# Shaping a nanobody against a plant glucan endo-1,3-beta-D-glucosidase

The target is a glucan endo-1,3-beta-D-glucosidase from a flowering plant: MKGLLGFLKDTGSPFMVNLYPFFANQSDPRAETLAFCLFQPNSGRLDSGTQINYMNMFDAQVDAVRSALNAMDSKDVEIVVAETGWAYKGDTDEVGASIENAKAYNANLIAHLRSMVGTPLMPGKSVDTYLFALYDEDLKPGKGSERAFGLFNPYLTMTYDDGLSMSSQVRT

The starting binder is a 114-residue nanobody: QVQLVESGGGLVQVGGSLRLSCVVSGSDWFFLSMGWYRQAPGKRREMVADIVLEGLLFYAGSVKGRFTISRDNAKKTSYLQMNNVKPEDTGVYYCRLGFFDDYWGQGTQVTVSS

A model of the two together, with the target as the first chain:
């Protein structure tokens, strides 16, 4: 029986992945991990196998998927990030959730994607990426939001201005 | 330093089941890619199963439907559940923590007998 990767190869369809640097920060909640996840100045993290020094978690996560697909003889399968985001509010045990961090993640991710620099393993073109935030009906002045990263398909108005274009080519 | 310790290998009858475990220790790390590889005598090491990010699962065609990879992040442990084993599954099984810090375990022997 032909598996998913065989089907994607035959149809030219992309491999769709949800990825969230937010959860990587929760797994290793050091200040340097947060900076790495938020596209902020940091010393990078070296992949010893390729000698690539990654400067942000988003690129590292995309390239982890690229590496796994390459190991499955699927180097020609395109990757699409179907969902990503950062929680702007959470319970007391949700490390790194805040409006400030969500705004930084979203703005810096959009700038990174629009630069078309790509990832170290896939340079020169940004992967198509869908960035979501939940609409919070209580976002009016004086009240915070309970949950604020894209768990669902976008039926949402942006929670805050992060520079996201309505262009379909950058929804990403 | 980061160390990977496999356990659960041994002798198993054809059609039987075996569960391999890999405990990761030795500092701050995060899982981008955890996997299991195997090497039979006279053959190159081959990928068996890989778990990427928050649960993307990849399997070699020869084990799909019979083997299941899983991960317990709280225990920093990866598991390979091997069901309906075949003689071809005999080999040394290696745990891998990949991508940033490409680390391998020492290996655990699995021998499938008739």

The site centres on a target helix bearing Ala60, Gln61, Ala64, Val65, Ala68 and Met72. Beside it lie Phe15, Val17 and Leu19, a loop containing Asp28 to Arg30, and the stretch from Arg45 to Gly49. Residues are numbered sequentially along each chain, without an antibody numbering scheme.

All structures and binding outcomes here are computed, and none is measured. Each variant is compared with the parent sequence, the best design up to that point.

## 1. Val52 to Arg

The binder's Val52, in CDR2, rests against target Ala64. For predicted binding, changing it to Arg is strongly detrimental. The variant has no reliable pose, but a long, charged side chain probably cannot fit against this nonpolar helix face.

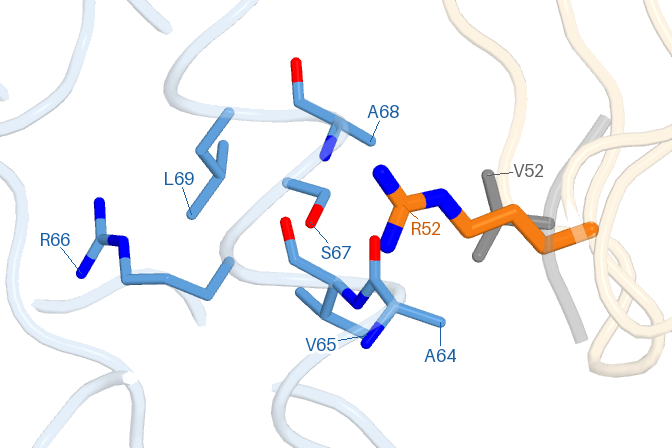
Val52 to Arg on the parent pose near target Ala64 and Val65, with the old side chain gray, the new one orange and target residues blue. Each close-up shows one of several predicted models, with close polar atoms joined by dashes; the text follows the consensus of the predictions, so the two can differ.

## 2. Leu53 to Val, Glu54 to Leu

In CDR2, Leu53 contacts target Leu19, Gln61 and Val65, while Glu54 lies against target Phe23. Under these two substitutions, predicted affinity goes down. Leu54 adds contacts with target Leu19 and Tyr20, but Val53 no longer reaches Val65. The shorter side chain may cost more than its neighbour gains.

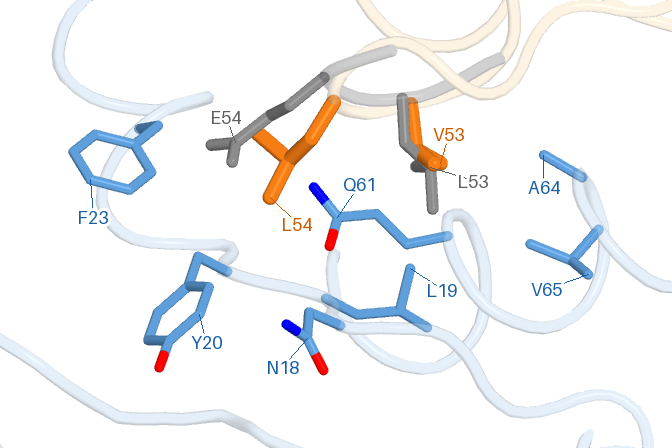
Leu53 to Val and Glu54 to Leu, with target Leu19, Tyr20, Phe23, Gln61 and Val65.

## 3. Phe30 to Ile, Phe58 to Ile

Phe30 in CDR1 has no consistent partner, whereas Phe58 in CDR2 sits among target Phe15, Ala68, Leu69 and Met72. My read on the two isoleucines is a probable loss in predicted affinity. The pose becomes uncertain. I suspect Ile58 cannot cover that hydrophobic patch as a ring does, though either substitution could contribute.

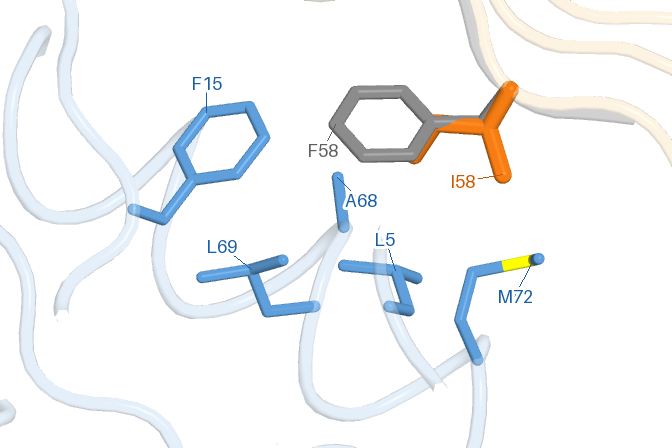
Phe58 to Ile on the parent pose, beside target Phe15, Ala68, Leu69 and Met72.

## 4. Leu53 to Tyr, Glu54 to Lys

This variant enlarges the binder residue between target Leu19, Gln61 and Val65 and reverses the charge beside target Phe23. According to the model, the pair decreases binding. No dependable pose emerges. Tyr may be too bulky for the space, but its effect cannot be separated from that of Lys.

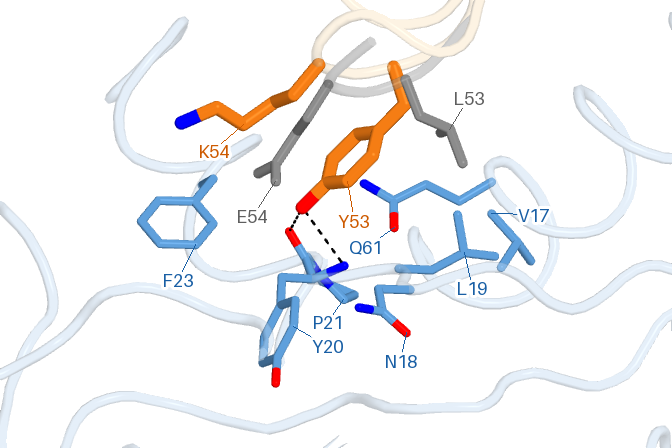
Leu53 to Tyr and Glu54 to Lys near target Leu19, Phe23 and Gln61.

## 5. Leu32 to Tyr, Phe100 to Gly

Leu32 in CDR1 touches target Ala60 and Gln61. Phe100 in CDR3 contacts target Phe36, Tyr54 and Ala60, and shares a backbone hydrogen bond with Ser48. For this variant, the interface is predicted to bind about the same, and the parent sequence stays. Yet Tyr32 finds no steady partner and Gly100 only grazes target Asp47. The contacts do not explain why so much can go at so little cost.

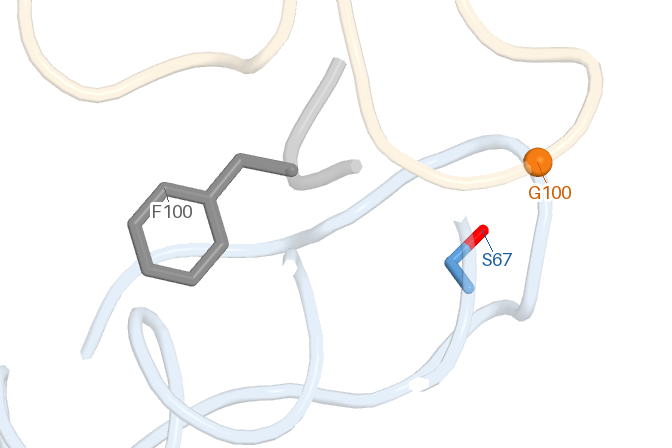
Phe100 to Gly near target Ser67, with the parent binder laid onto the variant's pose.

## 6. Val52 to Ala, Phe58 to Tyr

Here the binder loses two methyl groups against target Ala64 and gains a hydroxyl at the patch around target Phe15 and Met72. Together, the substitutions yield a much looser predicted binder, with no trustworthy pose. Ala may leave a gap, and the hydroxyl may be buried without a partner.

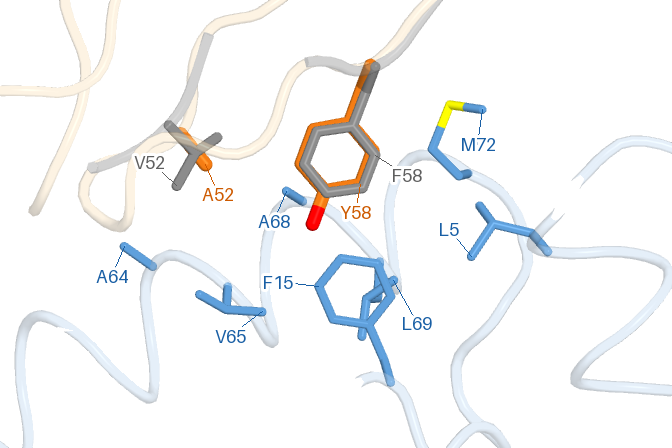
Val52 to Ala and Phe58 to Tyr on the parent pose, with target Phe15, Ala64, Ala68 and Met72.

## 7. Phe58 to Gln

Now only the binder's ring among target Phe15, Ala68, Leu69 and Met72 changes. For predicted binding, Gln is severely detrimental, and the model cannot place the binder reliably. This isolates position 58. Taken with the Ile and Tyr variants, it suggests that the patch wants a broad, wholly nonpolar side chain.

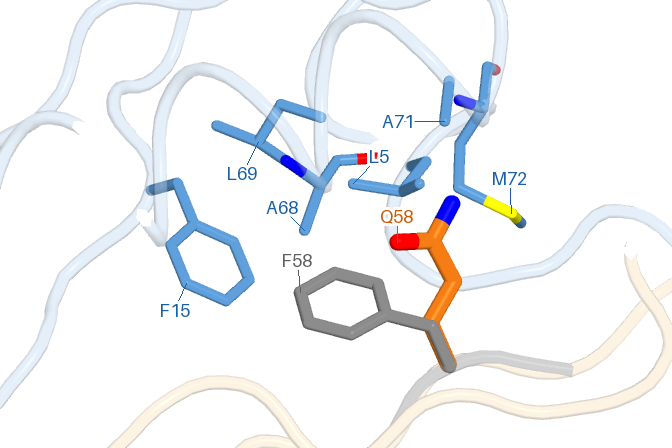
Phe58 to Gln on the parent pose, facing target Phe15, Ala68, Leu69 and Met72.

## 8. Leu32 to Ala, Asp50 to Glu

Leu32 lies against target Ala60 and Gln61, and Asp50 in CDR2 just brushes target Ala68. Under this pair, computed affinity falls. Neither new residue holds a contact, the pose shifts, and binder Phe99 leaves target Ser67. Lost packing may matter, although variant 5 tolerates losing Leu32's contacts, so the longer acid is also suspect.

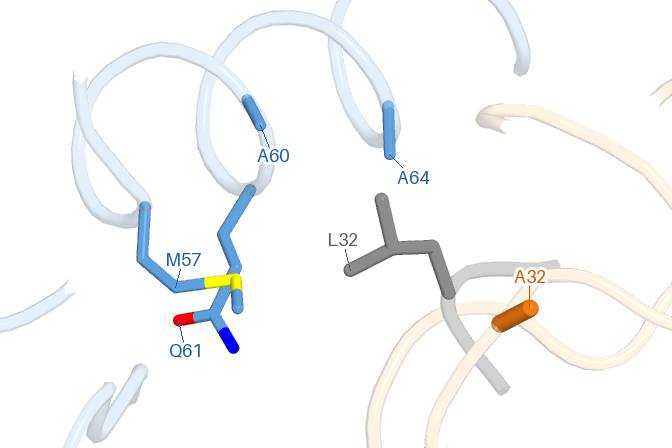
Leu32 to Ala opposite target Met57, Ala60, Gln61 and Ala64.

## 9. Gly55 to Ser, Tyr103 to His

Neither Gly55 in CDR2 nor Tyr103 in CDR3 touches the target consistently. My read on these substitutions is a probable gain in predicted affinity, and both enter the parent sequence.

Ser55 still makes no steady contact, and His103 only skims target Ser48. Elsewhere, binder Trp29 meets target Thr33, binder Glu54 leaves target Phe23, and binder Asp102 approaches the like-charged target Asp47. None of this clearly explains the gain, which may come from loop conformation.

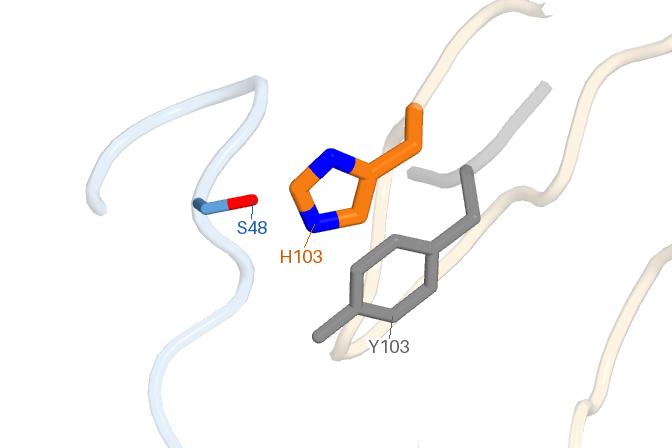
Tyr103 to His beside target Ser48.

## 10. Val52 to Leu, Tyr59 to Ala

Val52 now contacts target Ala64 and Val65, while binder Tyr59 lightly touches target Met72. According to the model, the two substitutions sharply decrease binding. Leu52 touches Ala68 in place of Val65. Binder Met47, Phe58 and Asp102 lose target Met72, Phe15 and Gly49, respectively. Leu may wedge the surfaces apart, or removing Tyr59 may unsettle its neighbours.

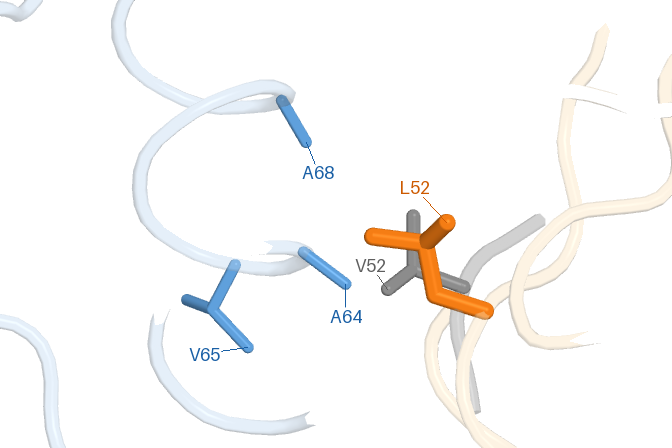
Val52 to Leu against target Ala64, Val65 and Ala68.

## 11. Asp28 to Glu, Leu32 to Asp

The binder's Asp28, in CDR1, grazes the target's Asp28 and Arg30, and Leu32 covers target Ala60, Gln61 and Ala64. For this variant, the modelled interface binds far worse. Glu28 forms a salt bridge with target Arg30, but Asp32 holds no contact, and several binder contacts elsewhere go. A carboxylate facing the helix's alanines probably pays a desolvation cost that the salt bridge cannot offset.

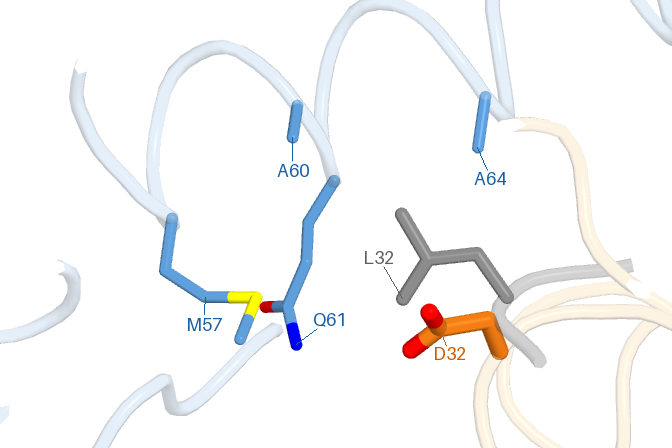
Leu32 to Asp opposite target Met57, Ala60, Gln61 and Ala64.

## 12. Asp28 to Phe, Met34 to Leu

Binder Asp28 again starts with only glancing contacts to target Asp28 and Arg30, and Met34 in CDR1 has no steady partner. These substitutions yield a much tighter predicted binder, and both are carried forward.

Phe28 lies against target Pro29 and Arg30, and binder Phe30 reaches target Asp28, though binder Trp29 loses target Thr33 and Arg45. A ring plausibly suits the proline and the arginine's aliphatic stem, while removing an acid from beside another acid. Leu34 stays off the interface, but could contribute by supporting the loop.

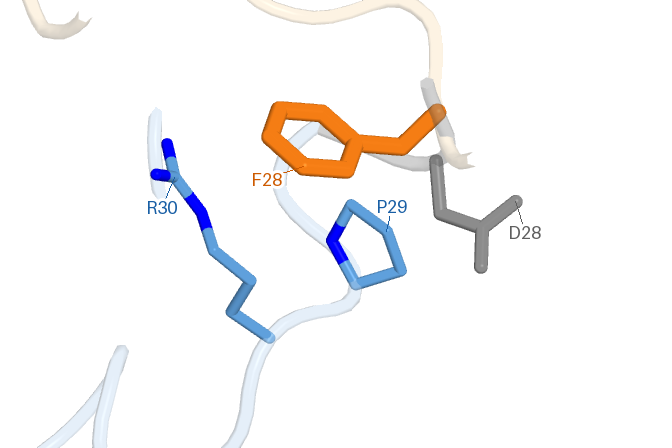
Asp28 to Phe beside target Pro29 and Arg30, with the parent binder laid onto the variant's pose.

## 13. His103 to Tyr

Binder His103 now has no steady target contact, and this substitution restores the original residue. For predicted binding it is beneficial, so Tyr joins the parent sequence.

Tyr103 makes no consistent contact either, but binder Phe100 now touches target Leu46, and binder Asp101 forms a backbone-to-backbone hydrogen bond with that same leucine. Tyr probably helps position CDR3. This hints that Ser55 drove the gain in variant 9, although the background has since changed.

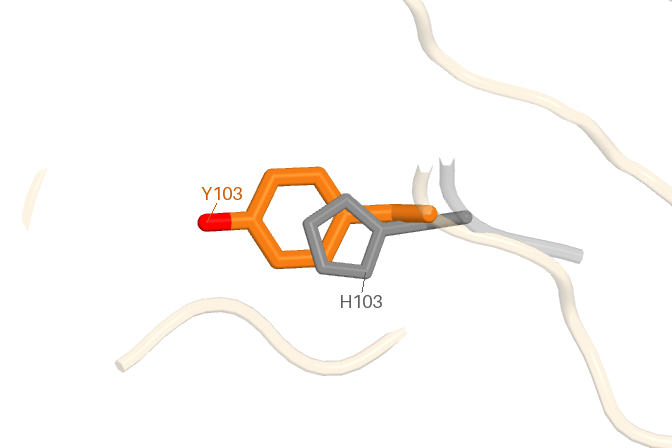
His103 to Tyr, with no target residue near enough to draw.

## 14. Leu53 to Ile, Asp101 to Leu

Leu53 contacts target Leu19, Gln61 and Val65, and Asp101 in CDR3 bonds to the backbone of target Leu46. Under this pair, predicted affinity drops steeply. Ile53 misses Val65, as Val53 does, suggesting that beta-branched residues fit poorly. Leu101 loses the hydrogen bond, while binder Phe99 and Phe100 also shed contacts. Both loops may contribute to the loss.

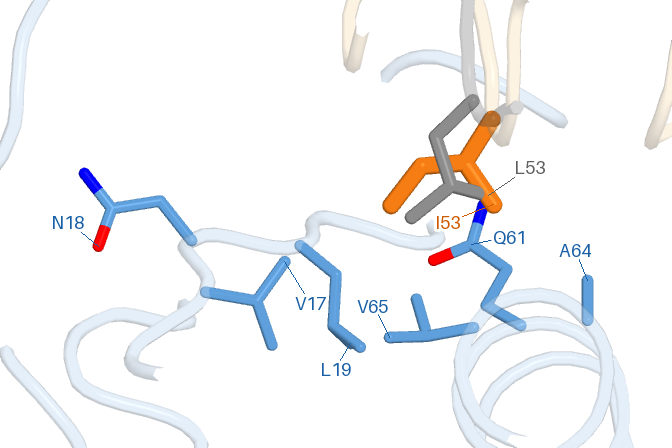
Leu53 to Ile among target Leu19, Gln61 and Val65.

## 15. Phe28 to Tyr, Asp102 to His

Phe28 rests on target Pro29 and Arg30. Binder Asp102 touches target Gly49 and makes a backbone hydrogen bond with Ser48. My read on the pair is a probable loss in computed affinity.

Locally, things look richer: Tyr28 hydrogen-bonds to target Arg30, His102 bonds to target Asp47 and Gly49, and binder Asp101 gains a salt bridge with Arg30. However, binder Leu32 leaves target Met57, and binder Phe99 loses target Ser67 and its hydrogen bond to Asp47. The new polar bonds may merely replace bonds to water while disturbing the fit.

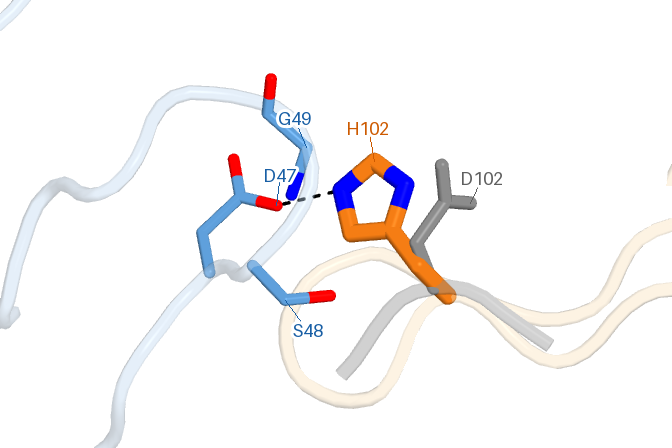
Asp102 to His alongside target Asp47, Ser48 and Gly49.

## 16. Asp101 to Thr

This time binder Asp101, with its backbone bond to target Leu46, changes alone. According to the model, Thr greatly decreases binding. It only brushes target Asp47 and Ser48. In CDR1, Phe28 loses target Arg30, and Phe30 loses target Ala24 and Met57. Since Leu101 also forfeits the bond, the Asp side chain probably supports the loop shape that presents this backbone.

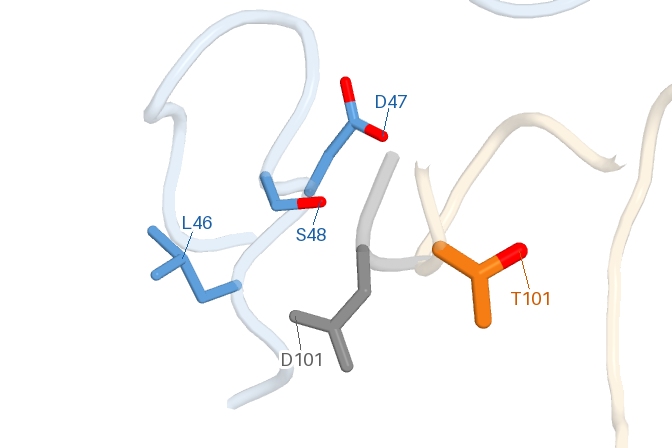
Asp101 to Thr near target Leu46, Asp47 and Ser48.

## What this target wants

The best design is variant 13, which carries Asp28 to Phe, Met34 to Leu and Gly55 to Ser. It has a confidently modelled interface and is predicted to bind far better than the start.

Its sequence is: QVQLVESGGGLVQVGGSLRLSCVVSGSFWFFLSLGWYRQAPGKRREMVADIVLESLLFYAGSVKGRFTISRDNAKKTSYLQMNNVKPEDTGVYYCRLGFFDDYWGQGTQVTVSS

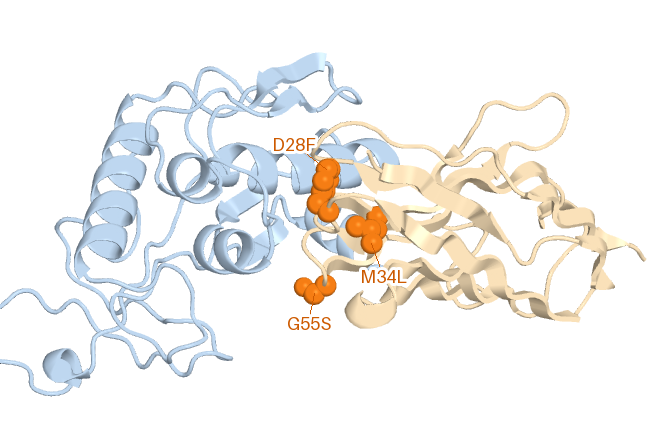
The final complex, with the target pale blue, the binder pale orange and the side chains that differ from the start as orange spheres.

The predictions favor closely fitted nonpolar side chains in CDR2: Val52 against target Ala64 and Val65, Leu53 reaching target Leu19 and Val65, and Phe58 on target Phe15, Ala68 and Met72. In CDR1 they favor Phe28 over target Pro29 and Arg30, with Phe30 and Leu32 meeting target Met57.

In CDR3, Phe99 and Phe100 lie against target Tyr54 and the helix, though one variant lacking Phe100 fares about as well as its parent. Asp101 and Asp102 make backbone hydrogen bonds with target Leu46 and Ser48, and Tyr103 appears to help indirectly.

The models argue against charge at binder positions 52 and probably 32, polarity at 58, and replacing Asp101. Resizing Val52 or Leu53 also looks risky, though that evidence is mostly from paired substitutions. Extra hydrogen bonds and salt bridges bring no predicted gain in the variants that lose packing elsewhere.